The target was the hydrogenase maturation factor HypA from an unclassified Helicobacter.

Target sequence: MHEYSIASHLLSLCEENFEQALKDSAPSTLEKAYISKIVVSIGERSNIEPKLLESAFSILKVESACTKDSILELTKIPLSLKCKECGFTFHSTTSPLCPNCHSTNTDIVDGREIRLEKLEIEN

Starting nanobody, numbered sequentially along the chain: QVQLVESGGGLVQSGDSLRLSCTASGRISGFFRMGWYRQAPGKRRELVADIDFFGDTDYADSVKGRFTISRDNTKDTVYLQMNSLKPEDTAVYYCNALEFFRSGDYWGKGTQVTVSS

Predicted starting complex, target first:
């Protein structure tokens, strides 16, 4: 199950970041601190189904004290290309053709990954 | 912290095959996407092939039907099987990997592939 594996990676990353944040804070924050919101962006061409990821994480998050009361917020990363000839950046899902100079020499520069954008920690 | 180590390059004749592999070491949370790029002298680094965690692949047109990318998620390893090699495939081949949930990527040092006619 693809989304379960992704949700498991997300949980591990949340735990790692939470522990690091507490190291950078006063020790007294340990008692009540928790992750309240997790913002993840999903690339249009990442092959990740947002609803399935949300469902998988809702199950896994209760396994850890720092995430059990967290809310997962998902946003979209549009597929973005950049023309290597003229530098024009554009969105397209069907063609590598640059709308500015008509070159096909374009690279995908965004929209294939999944990113952790933000962790909100409350105390 | 994370290192990508390529192997399998070398000097071969036109029509031969080579298999490249790239293994990640260090502190790893897993890779969402792994792939191969190449750079010939005087040219830009170009994508050869990549493969995501789910096995979905993308290939440069110049290598379709000749090259096959695969990965072993349990070993953090990506492979490139290169068949029917041509002199124009001569380049330094670089492993590239993108971790889950992180911006930016890792690059190997590269391995030379030389195809003589």
């Amino acid at each position: 199950m693809h989304e379960y594996s992704i949700a498991s990676h997300l949980l591990s990353l949340c735990e790692e970041n939470f522990e690091q944040a507490l190291k950078d804070s006063a020790p007294s924050t340990l008692e009540k601190a928790y992750i309240s919101k997790i913002v993840v962006s999903i690339g249009e061409r990442s092959n990740i189904e947002p609803k399935l990821l949300e469902s998988a994480f809702s199950i896994l998050k209760v396994e850890s004290a720092c995430t059990k009361d967290s809310i997962l917020e998902l946003t979209k990363i549009p597929l973005s290309l950049k023309c290597k000839e003229c530098g024009f950046t554009f969105h397209s899902t069907t063609s590598p053709l640059c709308p500015n100079c008509h070159s096909t020499n374009t690279d995908i520069v965004d929209g294939r990954e999944i990113r952790l954008e933000k962790l909100e920690i409350e105390n | 912290q994370v290192q990508l180590v390529e192997s399998g390059g070398g000097l071969v004749q036109s029509g031969d095959s080579l298999r490249l592999s790239c293994t990640a070491s260090g502190r790893i949370s897993g890779f969402f996407r792994m792939g191969w790029y190449r750079q010939a002298p005087g040219k830009r680094r170009e994508l050869v092939a990549d493969i995501d965690f789910f096995g979905d692949t993308d290939y440069a047109d110049s290598v379709k039907g000749r090259f096959t990318i695969s990965r072993d998620n349990t070993k953090d390893t990506v492979y490139l099987q290169m068949n029917s090699l041509k002199p124009e495939d001569t380049a330094v081949y670089y492993c590239n990997a993108l971790e889950f949930f992180r911006s930016g990527d890792y690059w190997g040092k590269g391995t030379q592939v030389t195809v003589s006619s």

All structures and binding outcomes described here were predicted by computer rather than measured.

## Mutant 1: R33H and S103D

With R33H in CDR1 and S103D in CDR3, the nanobody ranked worse than the starting design. Its R33 had lain against target R112, despite their like charges, and hydrogen-bonded to that residue's backbone, while its S103 had only grazed target E113 and R115. The mutant could not be placed reliably, and neither substitution could be blamed alone.

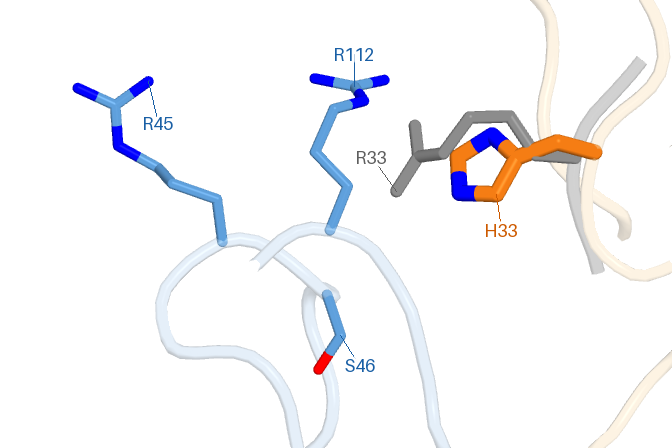
R33H near target R45, S46 and R112, with the old side chain gray, the new one orange and target residues blue. Each close-up shows one of several predicted models, with close polar atoms joined by dashes; the description keeps to bonds found in a majority of the models.

## Mutant 2: F100R

The CDR3 substitution F100R was predicted to be very damaging. The phenylalanine had rested against H9 on the target's helix, and no dependable binding mode emerged with arginine. A charge was probably ill suited to this largely nonpolar neighborhood.

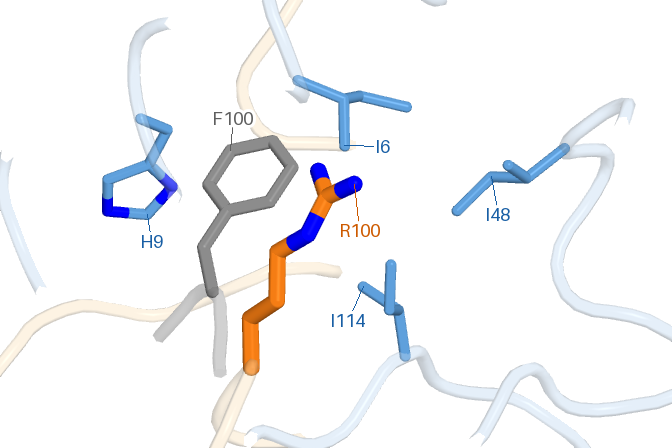
F100R with target I6, H9, I48 and I114.

## Mutant 3: F53Y and L98I

Combining F53Y in CDR2 with L98I in CDR3 ranked better, and this became the working design. Tyrosine, like phenylalanine, only brushed target S5, and isoleucine touched target E113 less than leucine had. Binder F32 lost its packing with target S46 and I48, and binder F101 its backbone hydrogen bonding with target I114. The contacts did not explain the gain or single out either substitution.

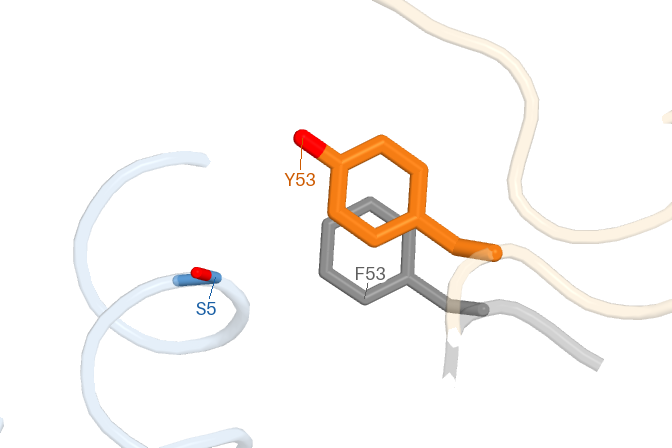
F53Y beside target S5.

## Mutant 4: F54L and R102L

F54L in CDR2 and R102L in CDR3 together left the ranking about level, and were not kept. Leucine 54 retained the phenylalanine's contact with target H2 but traded target I6 for N47. Leucine 102 settled against target R115, where arginine had merely skimmed E113 and I114. Binder D52 also gained a hydrogen bond to target N47, so gains and losses may have canceled.

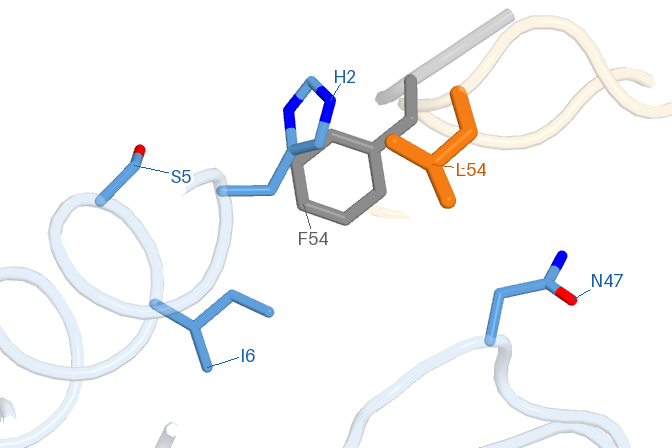
F54L among target H2, S5, I6 and N47.

## Mutant 5: R33A

R33A ranked far lower than the working design. Besides packing on target R112 and bonding to its backbone, the arginine had by now formed a salt bridge with target E113. The alanine mutant had no trustworthy pose, suggesting that this long, charged side chain anchored the nanobody to the target loop.

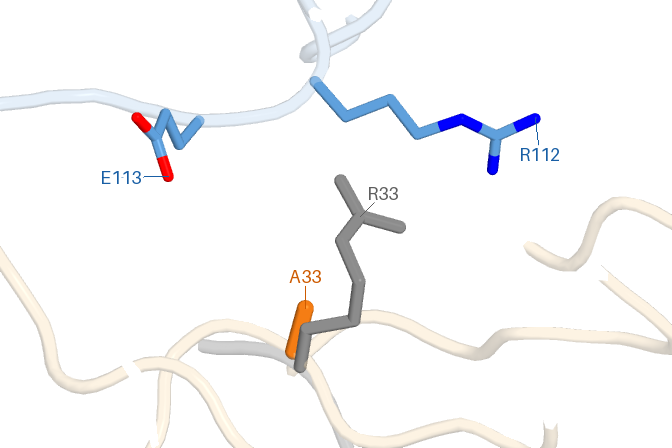
R33A with target R112 and E113.

## Mutant 6: S29I

In CDR1, S29I was predicted to be strongly harmful. The serine had made a backbone hydrogen bond with target H9, and the mutant's placement was uncertain. Isoleucine can offer the same backbone bond, so the contacts gave no clear cause, although its branched bulk may have distorted the CDR.

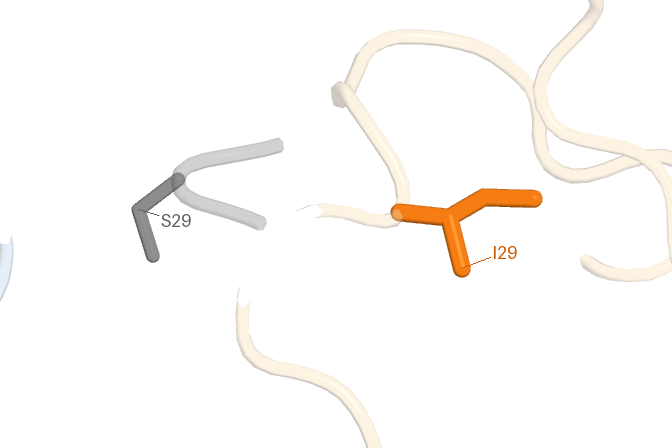
S29I laid onto the earlier design's pose, with no target residue close enough to be drawn.

## Mutant 7: F100M

F100M was predicted to be advantageous and joined the working design. Methionine packed on target I6 and H9, as phenylalanine had. Binder F32 gained contact with target S46, I48 and I114, while binder F101 lost contact with target R115. Uncharged, unlike arginine, and more pliable than a ring, methionine may have let its neighbors seat better.

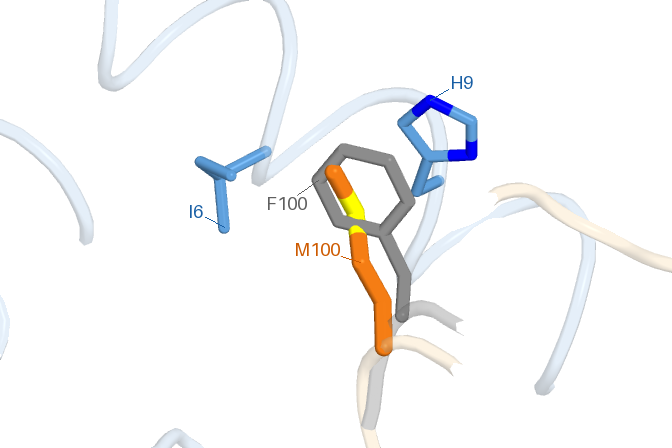
F100M against target I6 and H9.

## Mutant 8: F101I

The mutant carrying F101I in CDR3 ranked far worse. The phenylalanine had filled a pocket between the target's helix (I6, H9, L10, L13) and strands (V40, I114, L116), pairing its backbone with I114 and L116. Isoleucine kept most of that packing and added target R115, but missed V40 and lost the backbone bonds; binder M100 also left target I6. Hydrophobicity apparently did not suffice without the ring's reach and shape.

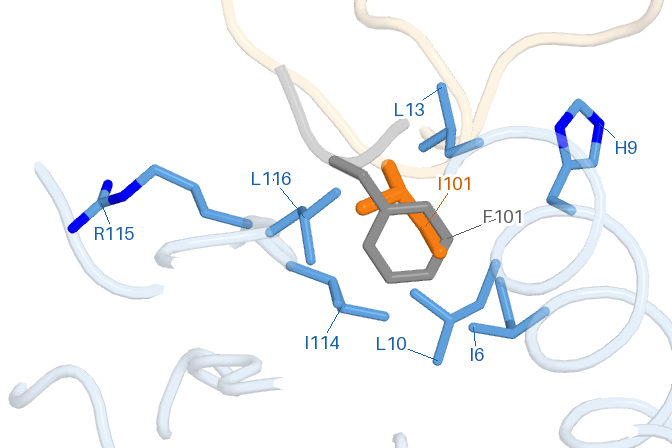
F101I among target I6, H9, L10, L13, I114, R115 and L116.

## Mutant 9: F32R

F32R, in CDR1, was predicted to do severe harm. The ring had packed on target I6, S46, I48, E113 and I114. Arginine kept only E113 and hydrogen-bonded to the backbone of target R112, while binder R33 lost its hold on both residues. The new charge seemed both to abandon a nonpolar patch and to displace its neighbor.

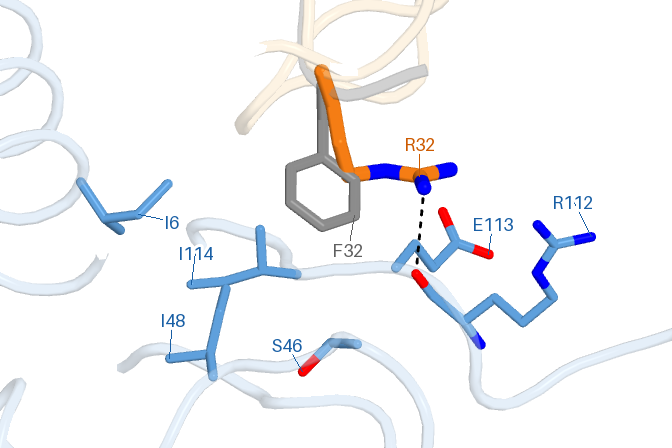
F32R with target I6, S46, I48, R112, E113 and I114.

## Mutant 10: F101A and S103G

Pairing F101A with S103G in CDR3 ranked much lower, and no reliable complex was obtained. Binder F101 had occupied the target's hydrophobic pocket, whereas binder S103 had scarcely met target R115. Given the result with isoleucine, emptying the pocket was the likelier cause, though this mutant did not separate the substitutions.

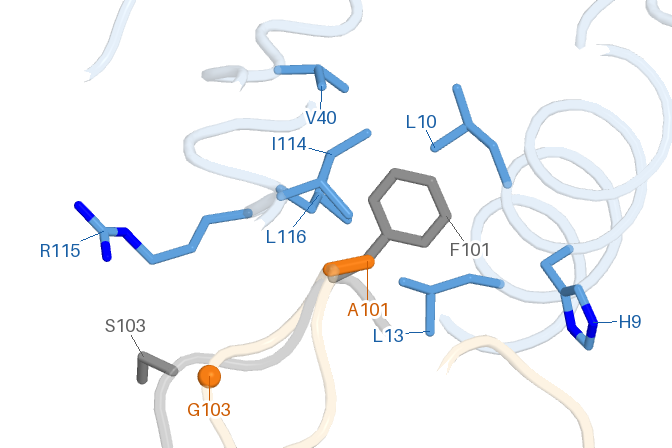
F101A and S103G laid onto the earlier design's pose, with target H9, L10, L13, V40, I114, R115 and L116.

## Mutant 11: Y53L

Y53L ranked worse than the working design. The tyrosine had come to pack on target S5 and I6, but leucine only grazed S5. Binder F32 also lost target I6 and I114, and binder R33 its salt bridge with target E113. An aromatic ring here may have both covered the helix and braced CDR1.

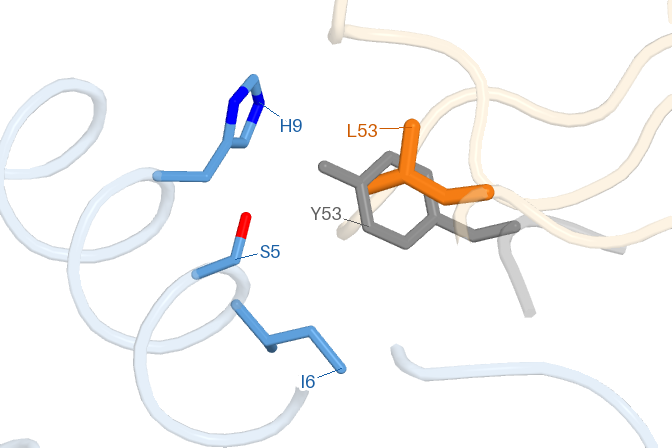
Y53L beside target S5, I6 and H9.

## Mutant 12: R33S

R33S was predicted to be highly damaging. Serine made no lasting target contact in place of arginine's bonds to target R112 and E113. The nanobody shifted, bringing its F31 onto target H9 and pulling its F32 off target I6, S46 and I48. Like alanine, serine was presumably too short to anchor it.

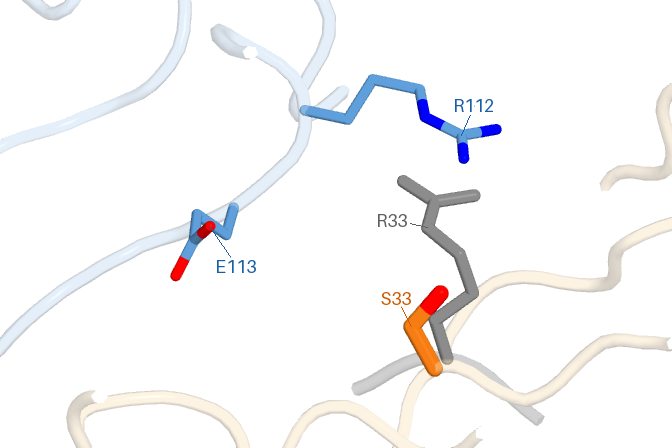
R33S with target R112 and E113.

## Mutant 13: D52N

The CDR2 substitution D52N ranked higher and was carried forward. Aspartate had lain at the fringe of target S46 and N47; asparagine hydrogen-bonded to the S46 backbone, and binder D56 gained packing on N47. An amide can donate a hydrogen bond where a carboxylate cannot, which plausibly suited this loop.

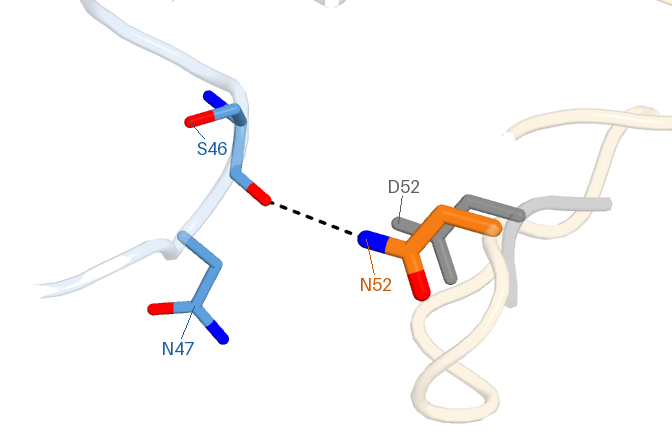
D52N beside target S46 and N47.

## Mutant 14: F54N

With F54N, the design ranked far worse. The phenylalanine had spanned target H2, I6, N47 and I48, but asparagine reached only H2, and binder F32 slipped off target I6. Since leucine had been tolerated alongside R102L, the site probably needed nonpolar bulk more than a ring as such.

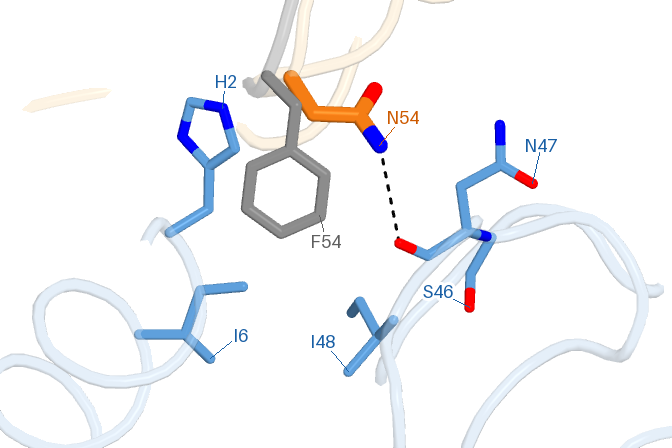
F54N with target H2, I6, S46, N47 and I48.

## Mutant 15: G30A

G30A, in CDR1, was predicted to be harmless but brought no gain, so glycine stayed. The added methyl turned a glancing touch on target H9 into packing, while binder S29 lost its backbone hydrogen bond to that histidine. One contact may have offset the other.

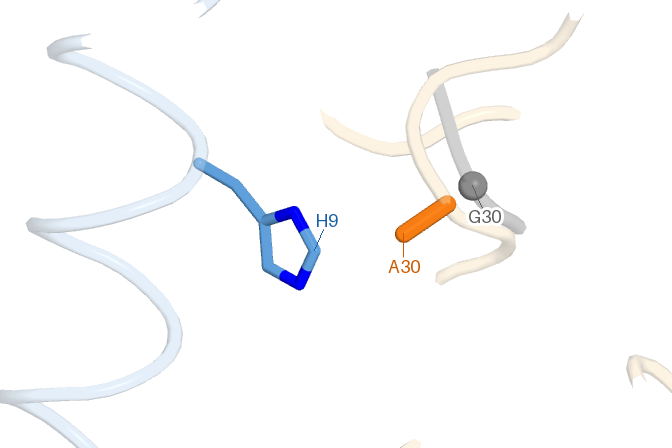
G30A beside target H9.

## Mutant 16: S103G

On its own, S103G was predicted to be helpful, and it entered the working design. Neither serine nor glycine held a steady target contact, and binder D56 lost its packing on target N47, so the contacts left the gain unexplained. Glycine may have eased the CDR3 backbone. The result also pointed to F101A as the source of the harm in mutant 10.

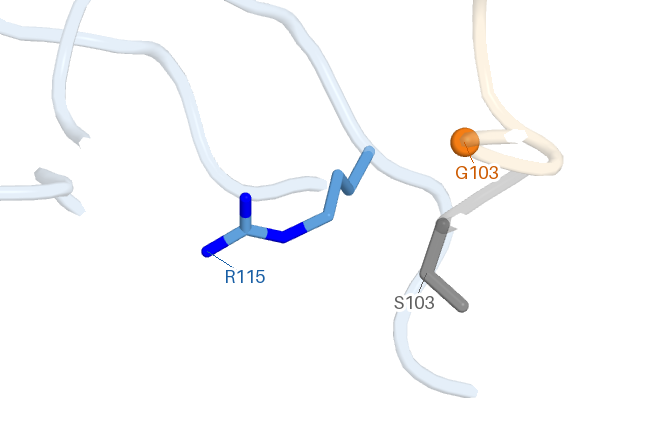
S103G near target R115.

## Mutant 17: G30A

Tried again with G103 present, G30A ranked about the same as the working design and was not adopted. Alanine again packed on target H9 where glycine had only brushed it, this time with no loss elsewhere. That small contact apparently added little.

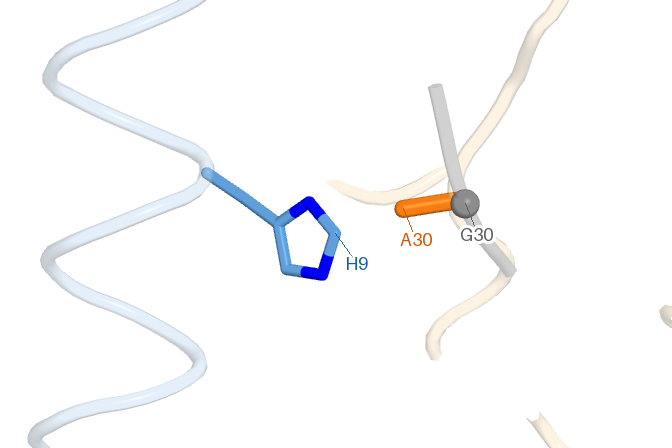
G30A next to target H9.

## The resulting design

The best design was mutant 16, carrying D52N, F53Y, L98I, F100M and S103G. It ranked far better than the start, with a confidently predicted interface.

Final sequence: QVQLVESGGGLVQSGDSLRLSCTASGRISGFFRMGWYRQAPGKRRELVADINYFGDTDYADSVKGRFTISRDNTKDTVYLQMNSLKPEDTAVYYCNAIEMFRGGDYWGKGTQVTVSS

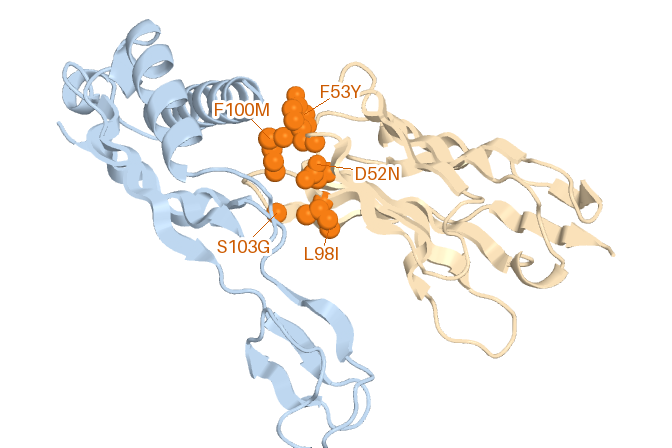
The whole final complex, with the target pale blue, the binder pale orange and side chains that differ from the start as orange spheres.

The predictions favored an interface built on binder F101, filling the pocket between the target's helix and strands and pairing its backbone with target I114 and L116. Around target I6, they favored phenylalanine at binder position 32, flexible nonpolar methionine at 100, nonpolar bulk at 54 and an aromatic at 53, where tyrosine ultimately hydrogen-bonded to target H9.

At the target's polar loops, they favored arginine at binder position 33 to engage R112 and E113, and asparagine over aspartate at 52. Salt bridges from binder D50 to target R112 and binder R102 to target E16 were also present, though never tested alone. Serine at binder position 29 and glycine at 103 were preferred for less evident reasons.

The binder changes to avoid, on these predictions, were shortening R33, shrinking F101 or Y53, putting arginine at 32 or 100, placing a small polar residue at 54, and adding branched bulk at 29.